Fitting a nanobody to a Haloplanus universal stress protein

The nanobody covers a mostly helical surface of a universal stress protein from Haloplanus, where acidic side chains run alongside a nonpolar strip of alanines and leucines.

Target sequence: MVQRMLVTALVPAAETDEAVSAARCTFDRLVGFGTREPVFESYAMFDHETVSRDRWGDWPPATRVRTEPGASLLERQWAETLTAFLDRLEQLCDALRAHSSLDLMGDAGDVRRVCAELGATEGPTIYVYDQYGLGIRHRNRLDAVLGQDEQVWIVPAEVRY

Starting nanobody: QVQLQESGGGLEQAGDSLRLSCAASGLTSSIKVAGWFRQAPGKEREFVAYIRLRFDFTYYTNSVKGRFTISRDNAKNTVYLQMNSLKPEDTAVYYCARGYRGVGFYLEEEYDYWGQGTQVTVSS

A model of the two together, with the target as the first chain:
Amino acid sequence: MVQRMLVTALVPAAETDEAVSAARCTFDRLVGFGTREPVFESYAMFDHETVSRDRWGDWPPATRVRTEPGASLLERQWAETLTAFLDRLEQLCDALRAHSSLDLMGDAGDVRRVCAELGATEGPTIYVYDQYGLGIRHRNRLDAVLGQDEQVWIVPAEVRY
Amino acid sequence: QVQLQESGGGLEQAGDSLRLSCAASGLTSSIKVAGWFRQAPGKEREFVAYIRLRFDFTYYTNSVKGRFTISRDNAKNTVYLQMNSLKPEDTAVYYCARGYRGVGFYLEEEYDYWGQGTQVTVSS
């Protein structure tokens, strides 16, 4: 079954068309253009009619991240990144509760697997990407991207994975 | 097999406060998220707030931020929505919902169980 999610790229640009072009390069990298392993199968940006606006909302193709609706979009996507991390923590808590100490002494494989997933820095648990296609999971990294001298734009895309 | 019962709705004046409750019964151990949605007359149902029950993480739609607070009492399997500084545009049927695990809990299709709704009316 093909899964879909809304992701966003934070890109520096002087104006809207430049932001869209920069983000297209970012999303191209995420789907495997160049030498990078694909994170997603495909994407559609909001300058295209194929995006599911009825599901994700009717977002502009690019918005200054410090203005509306860009600030609201970033808040949602950051909350989704945090929620995805907490969902993995739920899985860890459930795995620990499902097994006795003796069971875990003999085979802690499920716990180790969930812990490895908590460490993931890309993929369907990341909703905000920088201009280079690197996922943003830490508040200090997000603040650094937002605090750069160039005006930062937020660019949404529907991805399939 | 989870049943949800909302209570606490009513008629209030603008500026007043109201607290909604949503008690859950049944097999609740796998429930990880609780949310509130609302539907005003002639409008589609919209997201209000959600809370992750273990980690106490909350998220609110912009129009209620700073005025509404979602909270929980896990011992009573109950979730609350404290609504302060009520406005006429808050008039709606409020629905509580519960979900297993995942993300995207601002979307109503991510929820597995729903209450019947409770009416909140705010007059000017």

All structures are computed, and every binding outcome is a prediction drawn from a modeled interface, not a measurement. Residues are numbered sequentially along each chain, without an antibody numbering scheme.

At the start, binder K32, R52 and R54 form salt bridges among target D87, E90 and D94, while binder F55 and F57 cover the nonpolar strip. The CDR3 loop lies against target E80, T83 and D87. Each mutant is made from the incumbent, the best design so far, and compared with it. Edits always name binder residues.

What happens with K32G in CDR1 and V103F in CDR3?

Prediction: The effect is strongly negative, and the incumbent stays. K32 pairs with target E90 and D94, and V103 rests on target T83 and A84, but the mutant cannot be placed reliably. Lost charge pairing or crowding by the new ring could be responsible.

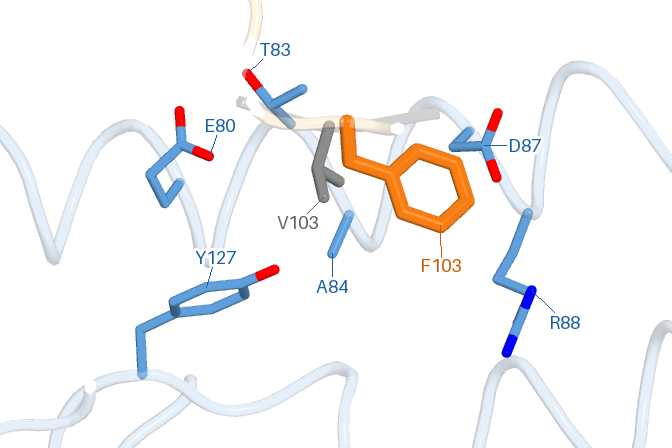
V103F overlaid near target T83, A84 and D87, with the old side chain gray, the new one orange and target residues blue. The close-ups each come from a single predicted structure, whose polar contacts are dashed; only those that persist from model to model count as bonds in the text.

How does a mutant carrying R54F, V103I and L107I fare?

Prediction: It binds far more weakly in the model and is dropped. The binder sits differently, with CDR2 position 54 trading salt bridges to target E90 and D94 for packing against E75 and W78. Neither CDR3 isoleucine holds a steady contact. Removing a charged anchor may contribute to the move.

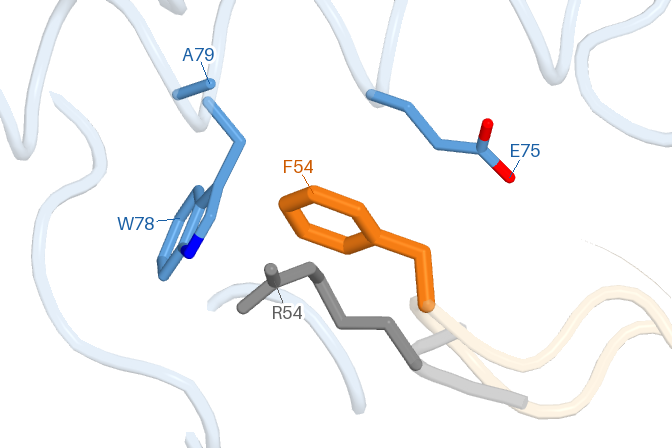
R54F in an overlay with target E75, W78 and A79.

What do L107N and E110K do in CDR3?

Prediction: The effect is positive, and this mutant becomes the incumbent. N107 only grazes target R55 and W56, as leucine does. K110 brings a like charge near target R55, and binder R101 stops packing against target Q91. These contacts do not explain the gain.

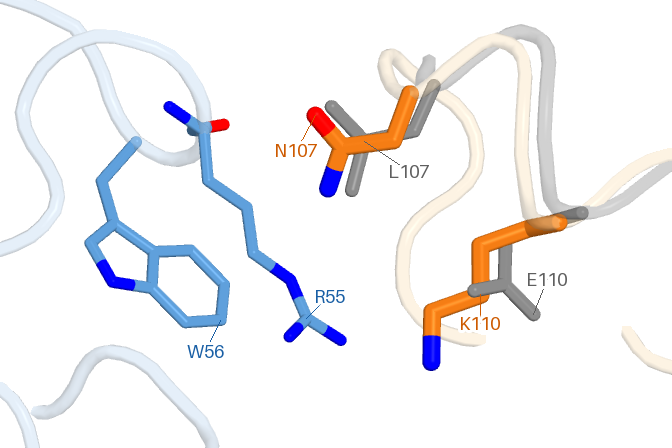
L107N and E110K beside target R55 and W56.

What follows from combining Y59H in CDR2 with Y106R in CDR3?

Prediction: Much weaker binding is expected, so neither edit is kept. Y59 lies against target E75, R76 and A79, and Y106 against target R76 and E80. The mutant has no dependable pose. A smaller ring may cover less surface, and the new arginine may repel R76.

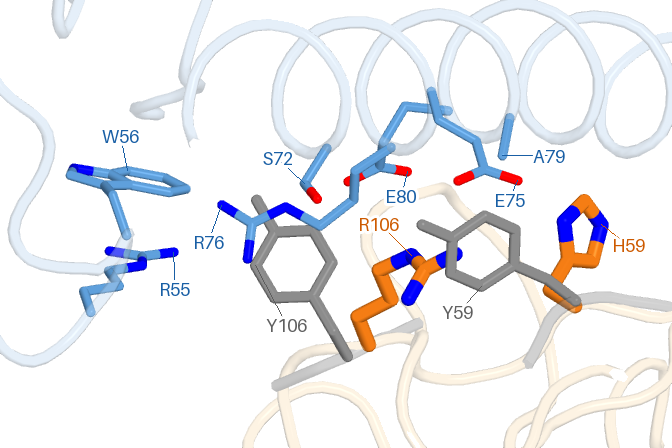
Y59H and Y106R overlaid near target E75, R76, A79 and E80.

How do K32R and V103P compare with the incumbent?

Prediction: The effect is negative, and both edits are left behind. R32 keeps the salt bridges to target E90 and D94. P103 touches target Y127, but loses valine's packing on T83 and A84 and its backbone hydrogen bond to D87. Proline has no backbone NH to donate, making it the likelier cause, though it is not tested alone.

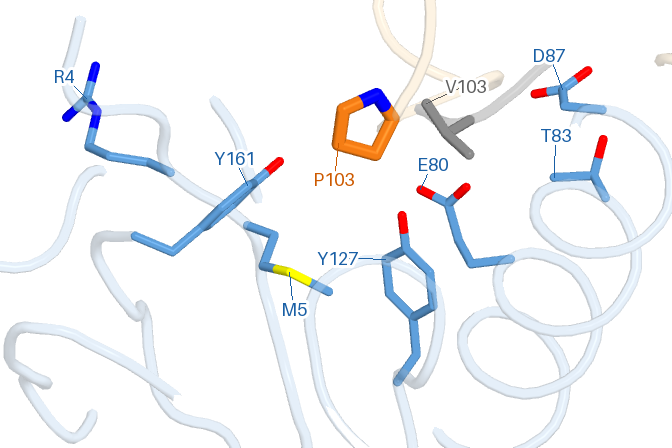
V103P among target E80, T83, D87 and Y127.

What does G104Y do on its own?

Prediction: The mutant is expected to bind more weakly, so glycine stays. Tyrosine keeps this CDR3 position's backbone hydrogen bond to target E80, adds one to the backbone of target L6, and packs against W56, E80 and Y127. Binder R101 gains contacts with target D87 and Q91, while binder Y59 loses its packing on target E75. The added contacts do not account for the decline; perhaps the loop needs glycine's flexibility.

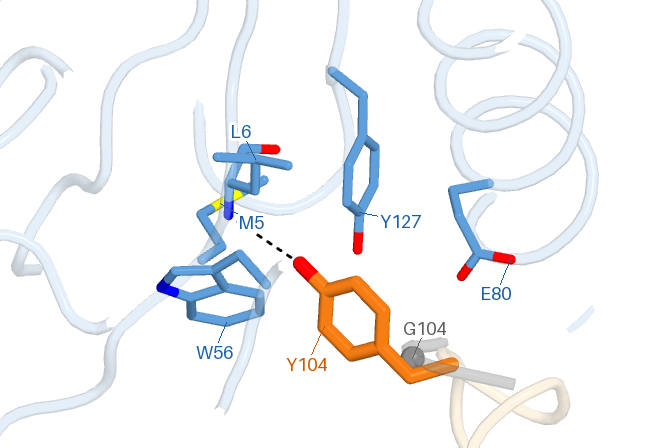
G104Y with target L6, W56, E80 and Y127.

What comes of Y50N in CDR2 with R101F and E109D in CDR3?

Prediction: Modeled binding is tighter, and all three edits enter the incumbent. F101 packs against target D87, where the previous incumbent's arginine only brushes D87 and Q91. N50 gives up tyrosine's hydrogen bond and packing with target T83, and D109 makes no steady contact. Binder F105 gains packing on target R76. CDR3 may be better seated, but no single edit can take the credit.

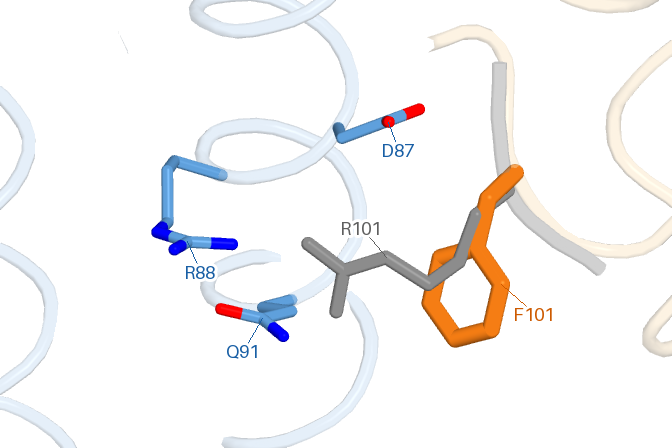
R101F near target D87, R88 and Q91.

What is the effect of F101Y?

Prediction: It is essentially neutral, and the incumbent keeps F101. Either ring rests against target D87, which suggests that the added hydroxyl contributes little.

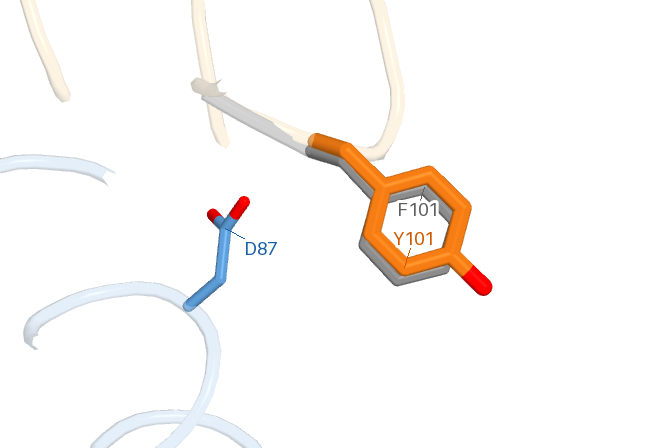
F101Y beside target D87.

How does the interface respond to F105D in CDR3?

Prediction: The effect is large and negative, so F105 remains. Its ring spans target R76, A79, E80 and T83, and with aspartate the model finds no reliable placement. This single edit shows that the position matters, probably because aspartate removes broad packing and brings a negative charge near target E80.

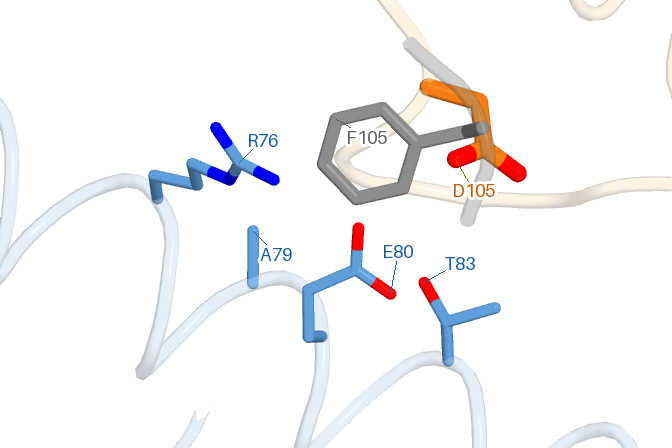
F105D with target R76, A79, E80 and T83.

Where do F55P in CDR2 and V103L lead?

Prediction: Computed binding is far weaker, and the incumbent stands. F55 covers target L86, L89 and E90, while V103 fits against target T83 and A84 and hydrogen bonds to D87. The mutant's pose is uncertain. Proline removes the aromatic surface and may bend CDR2, and leucine may fit poorly in valine's place.

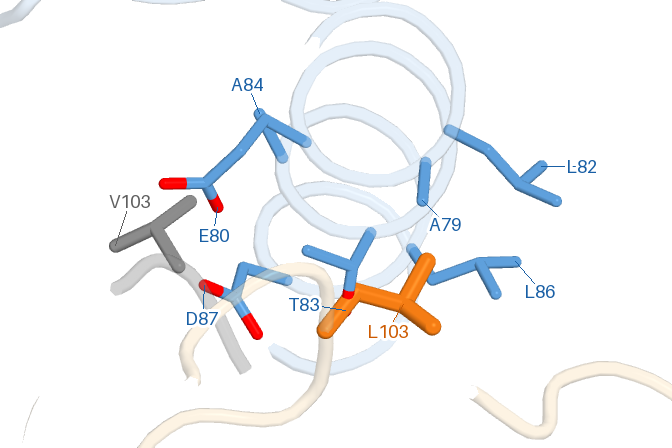
V103L overlaid near target T83, A84 and D87.

What happens when N107L restores the starting residue?

Prediction: The effect is positive, giving a new incumbent. Leucine packs against target R55, which asparagine only skims, and binder Y106 gains a hydrogen bond to target R76. Leucine plausibly suits the nonpolar stem of arginine. The earlier gain from L107N with E110K may therefore have come from E110K, although other edits have intervened.

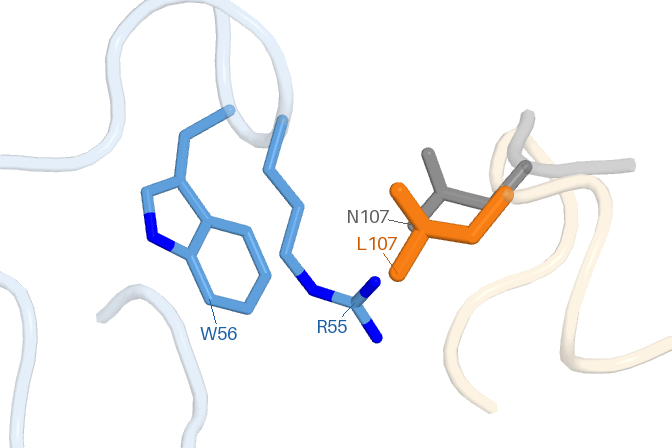
N107L beside target R55 and W56.

What do Y59G and F101E do together?

Prediction: The mutant is expected to bind much more weakly and is set aside. No trustworthy pose emerges. Glycine removes the ring that meets target E75, R76 and A79, and glutamate replaces the ring on target D87 with a like charge. Either could be costly.

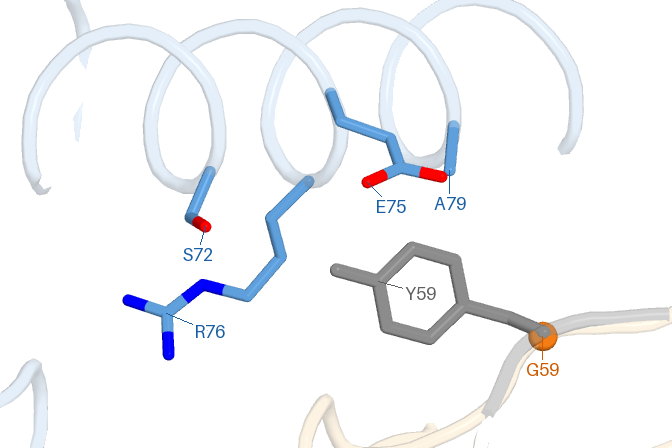
Y59G overlaid near target S72, E75, R76 and A79.

How does the pairing of F57Y in CDR2 with Y106V turn out?

Prediction: A strongly negative effect leaves the incumbent in place. Y57 still touches target L82 and L86 but loses A79 and T83. V106 still touches target R76 but loses the hydrogen bond to it and the packing on E80. Binder R52 loses its hydrogen bonds to target T83, and binder F105 its packing on R76, although binder R54 gains a salt bridge to target D94. A hydroxyl on the nonpolar strip, a shorter side chain at 106, or both may loosen the fit.

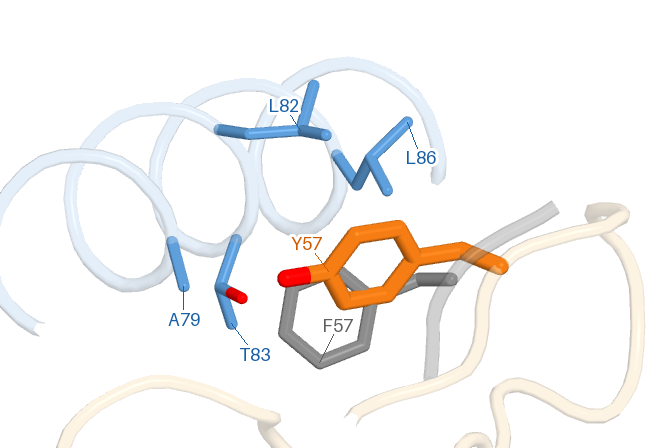
F57Y with target A79, L82, T83 and L86.

What results from R54Y with G102N?

Prediction: Binding is modeled as far weaker, and neither edit carries forward. In the incumbent, R54 pairs with target E90 and touches C93, while the backbone of G102 hydrogen bonds to target D87. The mutant cannot be positioned with confidence. Tyrosine removes the positive charge, and asparagine may strain CDR3.

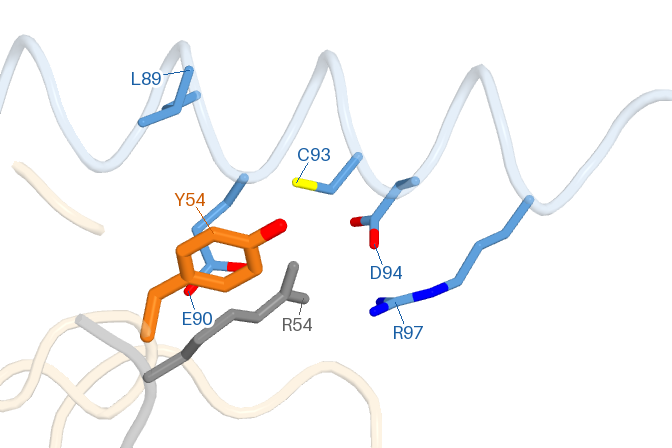
R54Y overlaid near target E90, C93, D94 and R97.

What about R52H, F105G and Y106F?

Prediction: The effect is strongly negative, and the incumbent is retained. R52 bridges to target D87 and E90, hydrogen bonds to T83 and lies against L86; histidine is shorter and mostly neutral. Glycine removes the F105 ring, and F106 lacks the hydroxyl that may bond to target R76. With no reliable pose, the loss cannot be divided among the edits.

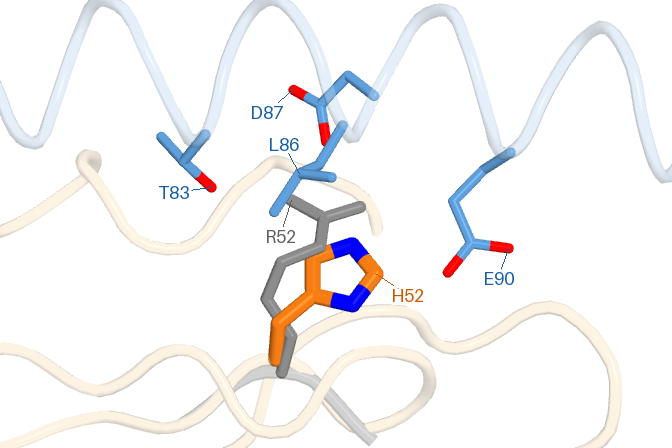
R52H overlaid near target T83, L86, D87 and E90.

The best design overall carries Y50N, R101F, E109D and E110K, with leucine back at 107. It is predicted to bind far more tightly than the start, through a confidently modeled interface.

Final nanobody: QVQLQESGGGLEQAGDSLRLSCAASGLTSSIKVAGWFRQAPGKEREFVANIRLRFDFTYYTNSVKGRFTISRDNAKNTVYLQMNSLKPEDTAVYYCARGYFGVGFYLEDKYDYWGQGTQVTVSS

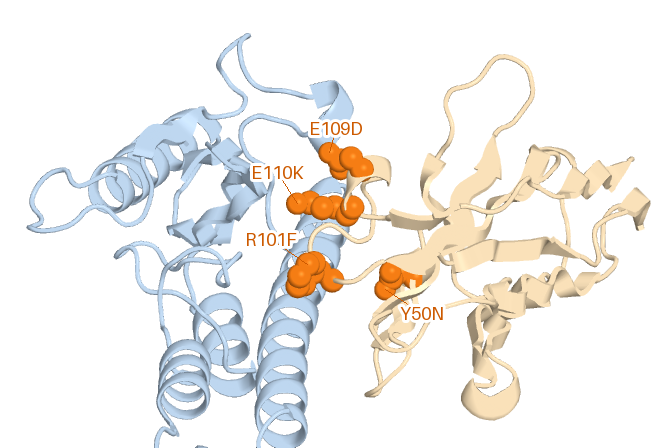
The whole final complex, with the target pale blue, the binder pale orange and side chains that differ from the start as orange spheres.

The predictions favor long, positive side chains at binder positions 32, 52 and 54, facing the acidic patch of target D87, E90 and D94. They favor aromatic rings along the helix: binder F55 and F57 on the leucines, and Y59, F105 and Y106 around target R76. Of these, only F105 is tested alone, so the case for the rest relies on contacts and combined edits.

In CDR3, the models prefer a compact G102, V103 and G104, whose backbone bonds to target D87 and E80. Phenylalanine and tyrosine serve about equally at 101. Leucine is favored over asparagine at 107, against target R55, which also forms a salt bridge with binder D109 in the final model. The predictions argue against stripping the positive anchors or the rings, putting acidic side chains beside target E80 or D87, and adding bulk or proline at binder positions 102 to 104, even where that creates new contacts.